# Fitting a minibinder to a bacterial prolyl isomerase

How do you grip a surface where greasy side chains sit among charges and exposed backbone? Covering a leucine or a tyrosine calls for a nonpolar partner of suitable shape, while covering a backbone carbonyl takes away its water and calls for a hydrogen bond in return. Our site, on a bacterial peptidyl-prolyl cis-trans isomerase, poses both problems at once.

Here is the target: MKVEPGKRVRIEYELKVQGGAVLESSESSGPIEYIHGGGKMLPSLEARMEGMEVDDERDGVIPPEEIYVDGVGLPTRVIPRAEFPDDPEVGKKFQAKEASGDEVTFEVIGVDDENVTVRLEGKGLEYKVKVLAVHDQRPPPPLPTSEGGSDDLVEDE

And here is the 74-residue minibinder we start from: GDLEKAIRILKELVESNKNEAITFELKNGKLLTIEVFRLVERIRINIFYSGILKGRFKSEEDAIKFLEEFLKSQ

Folding the sequences together gives this model.
């Protein structure tokens, strides 16, 4: 049975900024279950899991253009206005060095009297995924805690 | 009103099957942007007021609490 839309899939996974830190993993929380194509997961990651079978493992890189569509999800920071050497303008780009020594490009997306909000260029994601289970059945519904309304406090007394 | 609209938009974004941001105009003429992003299981909610990041939230509940307080002051 293969991973495809509508299937209930259980996975172990790790997502890591390309060349950087782990963002999410199943290591601490354990495996997760999701409905494939159900909108609970990044679509570009789901696409890379399509057709996998139980015990299959895949790894690779998702490029930033498949992650941060229209800039959604890009890292953002709030910087004090006073730290800018010139008047910031929405849409203006600048470069700064991080503590690691790497240069990063920032874009100004908001300015007020006290603060500037900037958006960083996105990096790709390194992923590792292992499929633990695939089911074509919907999960059974949980037992209802109430049927057609709450009972009164009726006890045999 | 602005609060009811913001909460409706936030709930739609959280239930969406894609990472998305919606911007709309408040009664005071300023823009509110609600951004929802997820990779696998962890959701991130960012709220911007005319481009300025005002809050980051890991849950719909916390974002609603922020909107209630923020929009009363605006």
């Amino acid at each position: 049975m293969k991973v495809e839309p509508g299937k209930r899939v259980r996975i172990e996974y790790e997502l890591k900024v390309q060349g950087g830190a782990v963002l999410e993993s199943s290591e601490s929380s354990g495996p997760i279950e999701y409905i494939h194509g159900g909108g609970k997961m990044l679509p570009s990651l789901e696409a890379r899991m399509e057709g996998m079978e139980v015990d299959d493992e895949r790894d690779g890189v998702i490029p930033p253009e498949e992650i941060y569509v229209d800039g959604v999800g890009l890292p953002t920071r709030v910087i004090p206005r006073a730290e800018f050497p010139d008047d910031p303008e929405v849409g203006k780009k600048f470069q700064a060095k991080e503590a690691s020594g790497d240069e990063v490009t920032f874009e100004v997306i908001g300015v007020d009297d006290e603060n500037v909000t900037v958006r960083l260029e996105g990096k790709g994601l390194e992923y590792k995924v292992k499929v633990l289970a695939v089911h074509d059945q919907r999960p059974p519904p949980p037992l209802p805690t109430s049927e057609g309304g709450s009972d009164d406090l009726v006890e045999d007394e | 009103g602005d609060l009811e609209k913001a909460i409706r938009i936030l709930k739609e974004l959280v239930e969406s099957n894609k990472n998305e941001a919606i911007t709309f105009e408040l009664k005071n003429g300023k823009l509110l942007t609600i951004e929802v992003f997820r990779l696998v299981e962890r959701i991130r909610i960012n709220i911007f007021y005319s481009g300025i990041l005002k809050g980051r939230f890991k849950s719909e509940e916390d974002a609603i609490k922020f909107l209630e307080e923020f929009l009363k002051s605006q």

Every structure and binding outcome we will see comes from computation, with nothing measured in an assay.

At the outset, the binder's loop from R38 to R42 lies against target Y13, L15, E24 and their neighbors. Just before that loop, binder F37 meets target I67, Y68, V72 and G73. Further along, the binder's third and fourth strands reach target T76, V78 and the stretch from I109 to D112. Mutations always refer to the binder, and each variant is compared with the working design, the best one so far.

## The loop and the fourth strand

We begin with V36M, E41R and I52V, and predicted binding is much weaker. Before the change, V36 only grazes target V72, the backbone of E41 hydrogen-bonds to target E24, and I52 rests on target G110, V111 and D112. An arginine near E24 looks attractive on paper, but the variant has no reliable placement on the target, so we cannot tell which mutation does the harm.

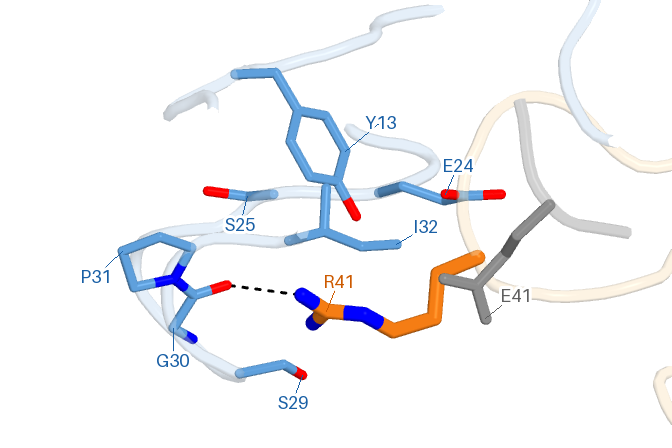
E41R beside target Y13, E24 and I32, with the old side chain in gray, the new one in orange and target residues in blue. Throughout, dashed lines are the polar contacts of just the one model drawn; some don't hold up in repeat predictions, and the text doesn't count them.

R38G, G51N and I52K also give far weaker predicted binding. R38 and G51 make only glancing contact beforehand, whereas I52 is properly seated. The complex becomes too uncertain to read. Perhaps lysine is a poor substitute for a compact nonpolar group, even near target D112, or perhaps moving glycines around upsets the loops.

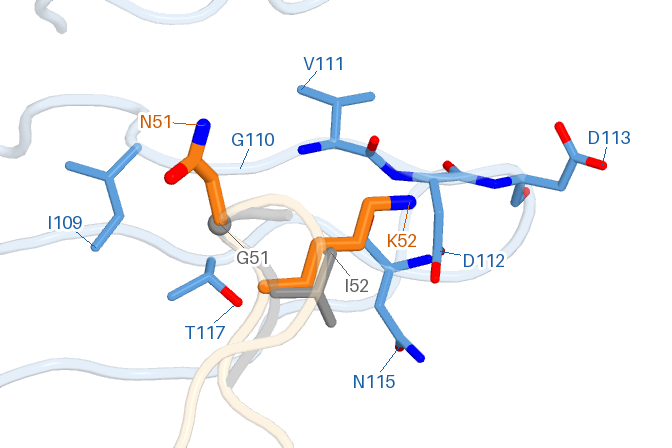
I52K and G51N, laid onto the earlier pose, near target I109, G110, V111, D112 and T117.

With V40L, N46S and G51W, predicted binding again falls a long way. V40 had been nestled against target Y13, L15 and I32, while N46 and G51 were marginal. Two of these mutations add bulk, so crowding is plausible, though there is no dependable structure to confirm it.

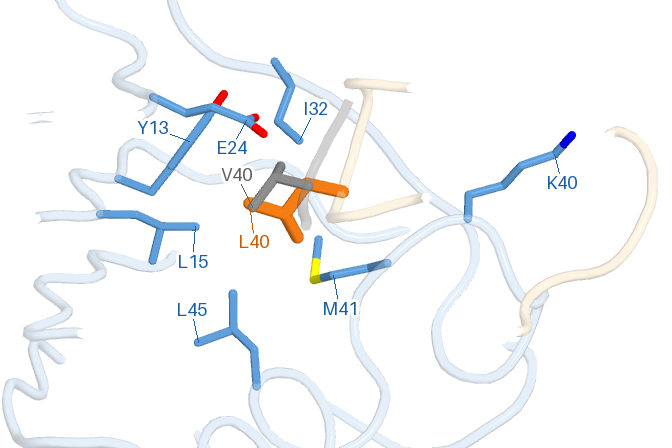
V40L, laid onto the earlier pose, among target Y13, L15 and I32.

Now take E35F, L39G and V40S: binding is predicted to be much weaker, with no convincing arrangement of the two proteins. E35 had leaned on target V72. L39 had covered target L15 and L125 while pairing its backbone with target L42. Removing that side chain and making V40 polar strips nonpolar surface from the loop, a likely cost that we cannot separate from E35F.

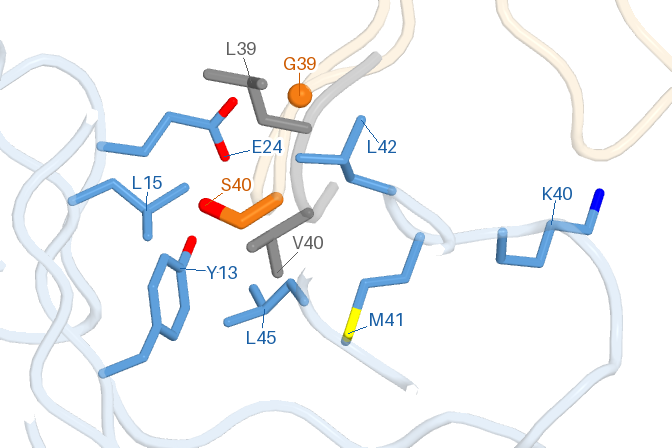
L39G and V40S, laid onto the earlier pose, near target Y13, L15 and L42.

V36H with L53I makes predicted binding stronger. Histidine brushes target V72 as lightly as valine did. At 53, the backbone hydrogen bond to target T117 persists, and the side chain shifts its packing from target V78 to T117. Isoleucine branches close to the backbone and generally suits a strand, which may help.

Elsewhere, binder N17 gains hydrogen bonds to the backbone of target G39 and K40, and binder E35 gains one to the backbone of G73, while binder V40 loses target L15. Neither mutation can claim the credit alone, and we carry both into the working design.

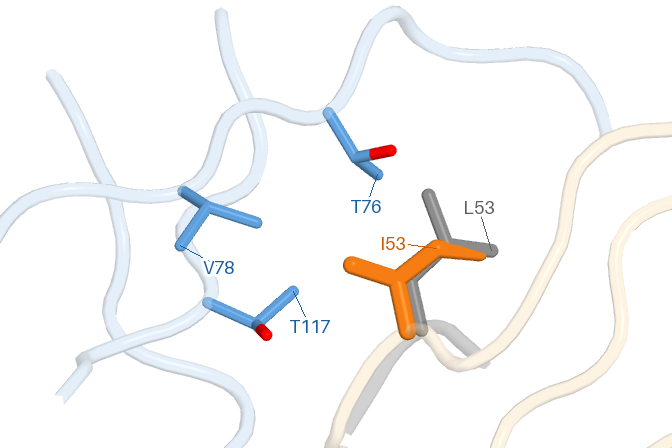
L53I beside target T76, V78 and T117.

## Around the target's exposed backbone

From this working design, E35Q and R38L leave predicted binding far weaker. Look at what R38 is now doing: it hydrogen-bonds to the backbone of target G39, K40 and M41, and lies against M41. A leucine side chain cannot donate such bonds, and glutamine may alter the bond from position 35 to target G73. Both explanations are inferences, since the variant cannot be positioned with confidence.

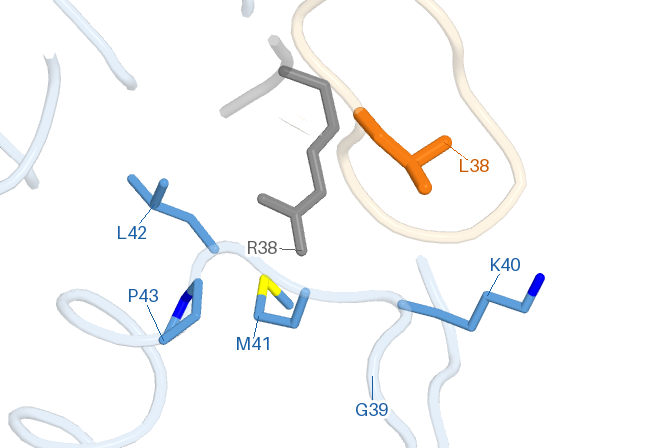
R38L beside target G39, K40 and M41.

Predicted binding is also much weaker for E20Q with F37A, which yields no trustworthy complex. E20, on the first strand, hardly reaches target V72. The ring of F37 spans target I67, Y68, V72 and G73, and alanine could cover little of that patch, making it the likelier culprit.

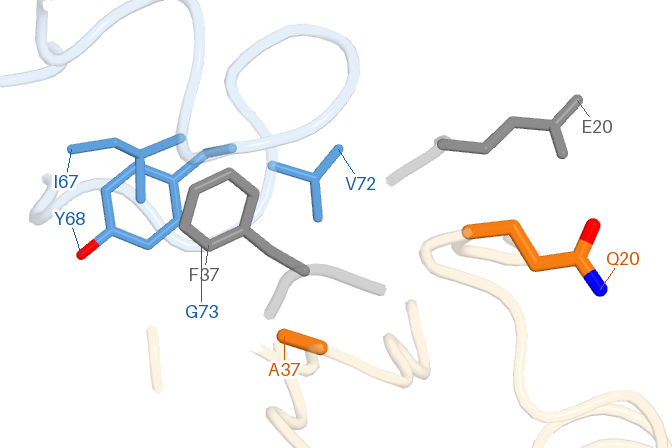
F37A and E20Q near target I67, Y68, V72 and G73.

S16A, E41D and I53A together bring a large drop in predicted binding. S16, in the helix, has no lasting contact to lose. E41 by now hydrogen-bonds to target Y13 and lies on I32, keeping its backbone bond to E24, and I53 rests on target T117. Shortening both may leave them out of reach, but the new geometry is unresolved.

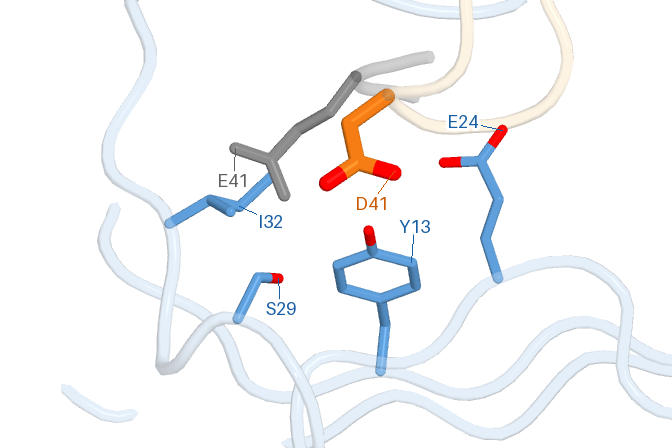
E41D, laid onto the earlier pose, near target Y13, E24 and I32.

For R38Y, I52V and R56Y, predicted binding is much weaker, and here we can inspect the contacts. Y38 lies on target K40 without arginine's hydrogen bonds. V52 keeps target G110 and D112 but loses V111. R56 had bonded to the backbone and side chain of target T76, whereas Y56 finds no steady partner. Binder L39 adds packing against target L42, evidently too little to compensate. The lost arginine bonds look like the main cost.

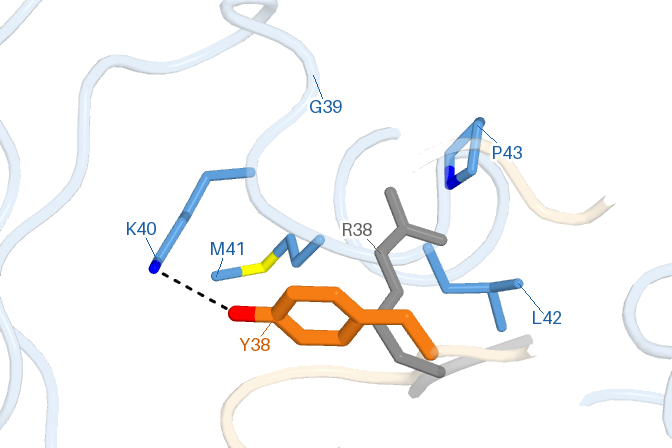
R38Y beside target G39, K40 and M41.

## The aromatic patch and the loop's nonpolar face

Pair F37Y with I52V and predicted binding is weaker. V52 keeps all of isoleucine's partners this time, but Y37 retains only target G73, giving up I67, Y68 and V72. Binder V40 regains target L15, while R38 loses its bond to target M41 and E41 loses target Y13 and I32. These contacts suggest that the added hydroxyl fits the nonpolar patch poorly, although F37Y is not tested alone.

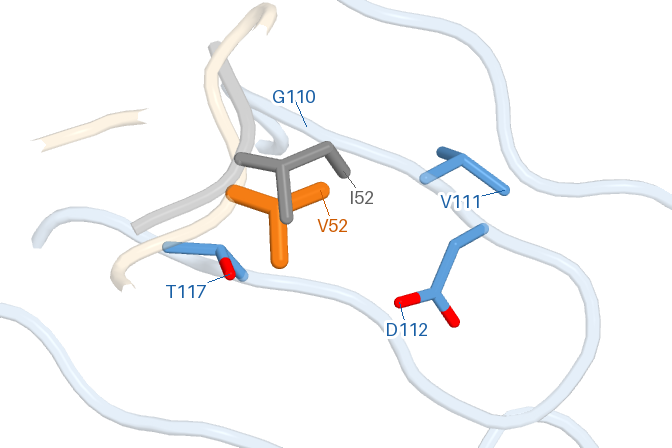
I52V beside target G110, V111 and D112.

Weaker predicted binding follows from V40S and E41F as well. S40 trades packing on target Y13 for a hydrogen bond to E24. F41 gives up the bond to Y13 but spreads across target Y13, I32, Y34 and M41, keeping the backbone bond to E24. That sounds promising until we look next door: binder R38, though it now leans on target K40, loses its bonds to G39 and M41, and binder N17 loses its bond to K40. Local gains seem to be paid for along the rest of the loop.

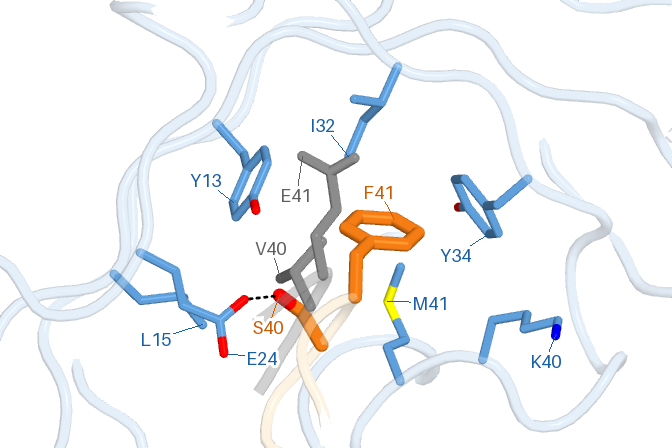
E41F and V40S near target Y13, E24, I32, Y34 and M41.

V40Y and R44Y weaken predicted binding greatly, leaving no credible docking. V40 had sat on target Y13, and R44, on the third strand, had hydrogen-bonded to the backbone of target G73. A ring may be too large at 40, though the change at 44 could also contribute.

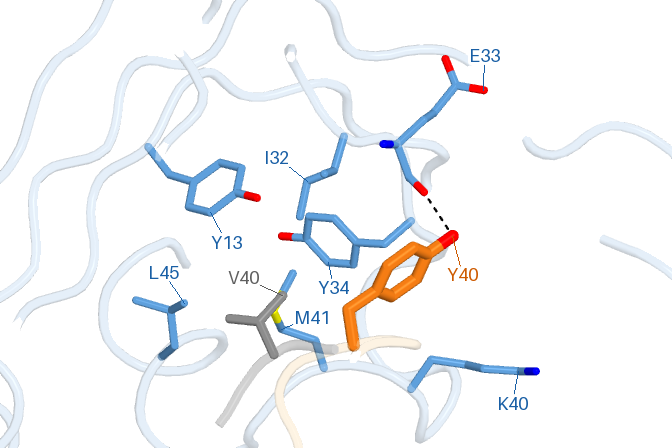
V40Y near target Y13, I32 and M41.

When R38Y comes with L39I, binding is again predicted to be far weaker. Y38 lies along target G39, K40 and M41, but of arginine's hydrogen bonds it keeps only the one to G39. I39 holds the backbone pairing with target L42 and the contact with L125, yet loses L15. Binder E41 exchanges its bonds to target Y13 and E24 for a backbone bond with K40, and binder N17 lets go of K40. Even a leucine isomer may be enough, alongside the tyrosine, to reseat this loop.

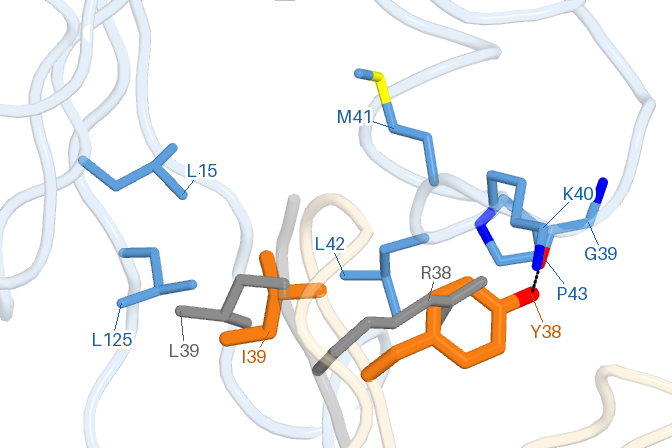
L39I and R38Y near target L15, G39, K40, M41 and L125.

## The loop beside target E24

Next come E41L, R42E and R44K, and predicted binding is stronger. L41 loses the hydrogen bond to target Y13 but keeps the backbone bond to E24 and the packing on I32, where a nonpolar side chain is a reasonable match. E42 loses arginine's bond to the backbone of target L23 and still lies against E24, now placing like charges together. K44 merely skims target G73, to which arginine had bonded.

These contacts do not explain the improvement. All three mutations enter the working design, with no evidence that each is individually helpful.

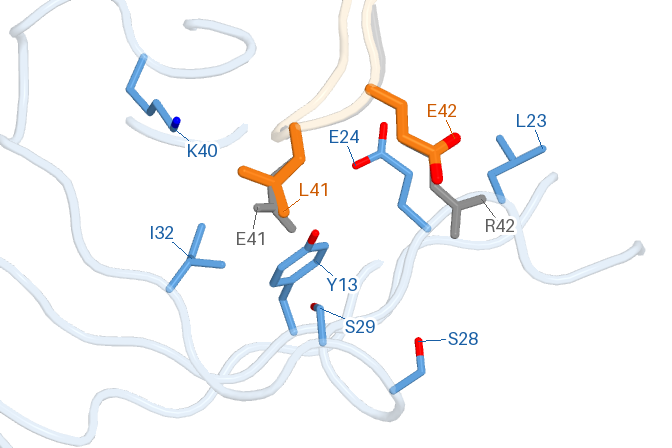
E41L and R42E near target Y13, L23, E24 and I32.

N19V, E35V and L39M send predicted binding sharply down. N19 was peripheral, but E35 bonded to the backbone of target G73, which a valine side chain cannot do, and L39 fitted against target L15 and L125. Flexible methionine may fill that space less well, though the complex is too poorly defined to say.

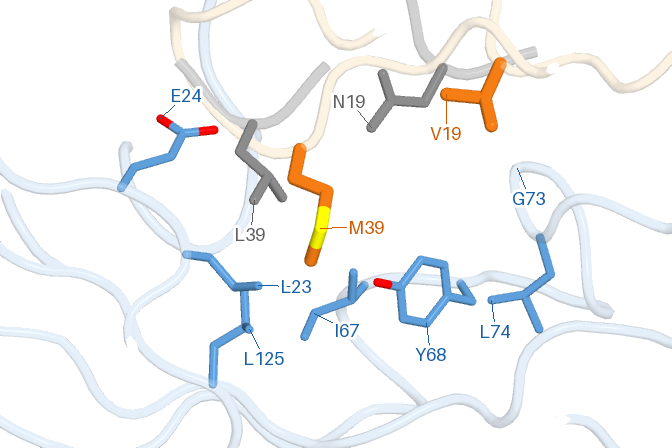
L39M and N19V near target I67, Y68 and L125.

With V40L and L41G, predicted binding is much weaker, and no well-defined complex emerges. V40 had been resting on target Y13 and M41, and L41 on target I32. Leucine may crowd the first site, while glycine vacates the second and probably loosens the loop.

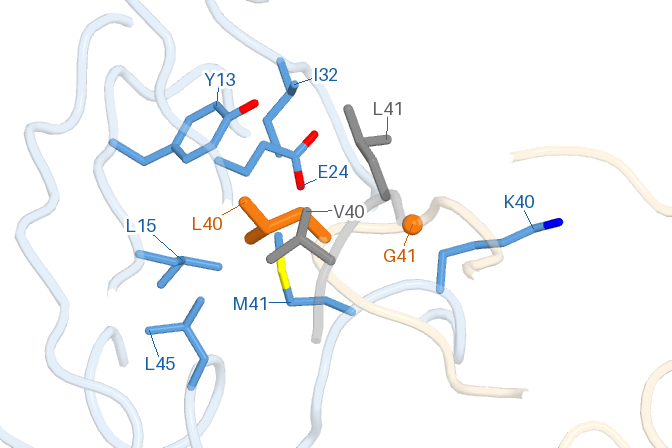
V40L and L41G, laid onto the earlier pose, near target Y13, E24, I32 and M41.

## What this surface asks for

The best design carries V36H, L53I, E41L, R42E and R44K. Its predicted binding is far stronger than that of the starting design, and its interface is modelled with confidence.

Its sequence is: GDLEKAIRILKELVESNKNEAITFELKNGKLLTIEHFRLVLEIKINIFYSGIIKGRFKSEEDAIKFLEEFLKSQ

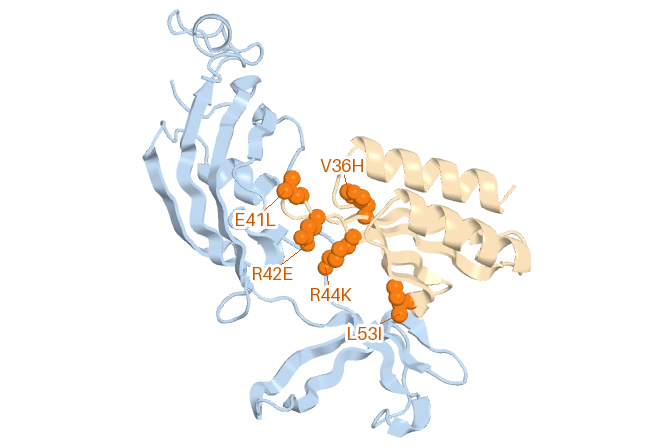
The whole final complex, with the target in pale blue, the binder in pale orange and side chains that differ from the start as orange spheres.

Because the mutations came in groups, the lessons for individual positions remain inferences. The predictions favor closely fitted nonpolar side chains on the binder: phenylalanine at 37 for the target's I67, Y68 and V72 patch, leucine at 39 for L15 and L125, a small valine at 40 for Y13 and M41, and leucine at 41 for I32. On the other side, binder F48 covers target T76 and I109, I52 covers G110 through D112, and I53 rests on T117.

They also favor hydrogen bonds around that packing. Binder N17 and R38 engage the target backbone from G39 to M41, binder E35 meets target G73, and binder R56 holds target T76. The binder's own backbone at 39, 41 and 53 bonds to target L42, E24 and T117, respectively.

What the predictions argue against is replacing the arginines at 38 and 56 with rings or other nonpolar groups, altering F37, L39 or I52, changing the size or polarity of V40, or shortening position 41. Above all, they favor a loop that keeps its packing and its hydrogen bonds together, since extra contact at one residue can come with losses at its neighbors.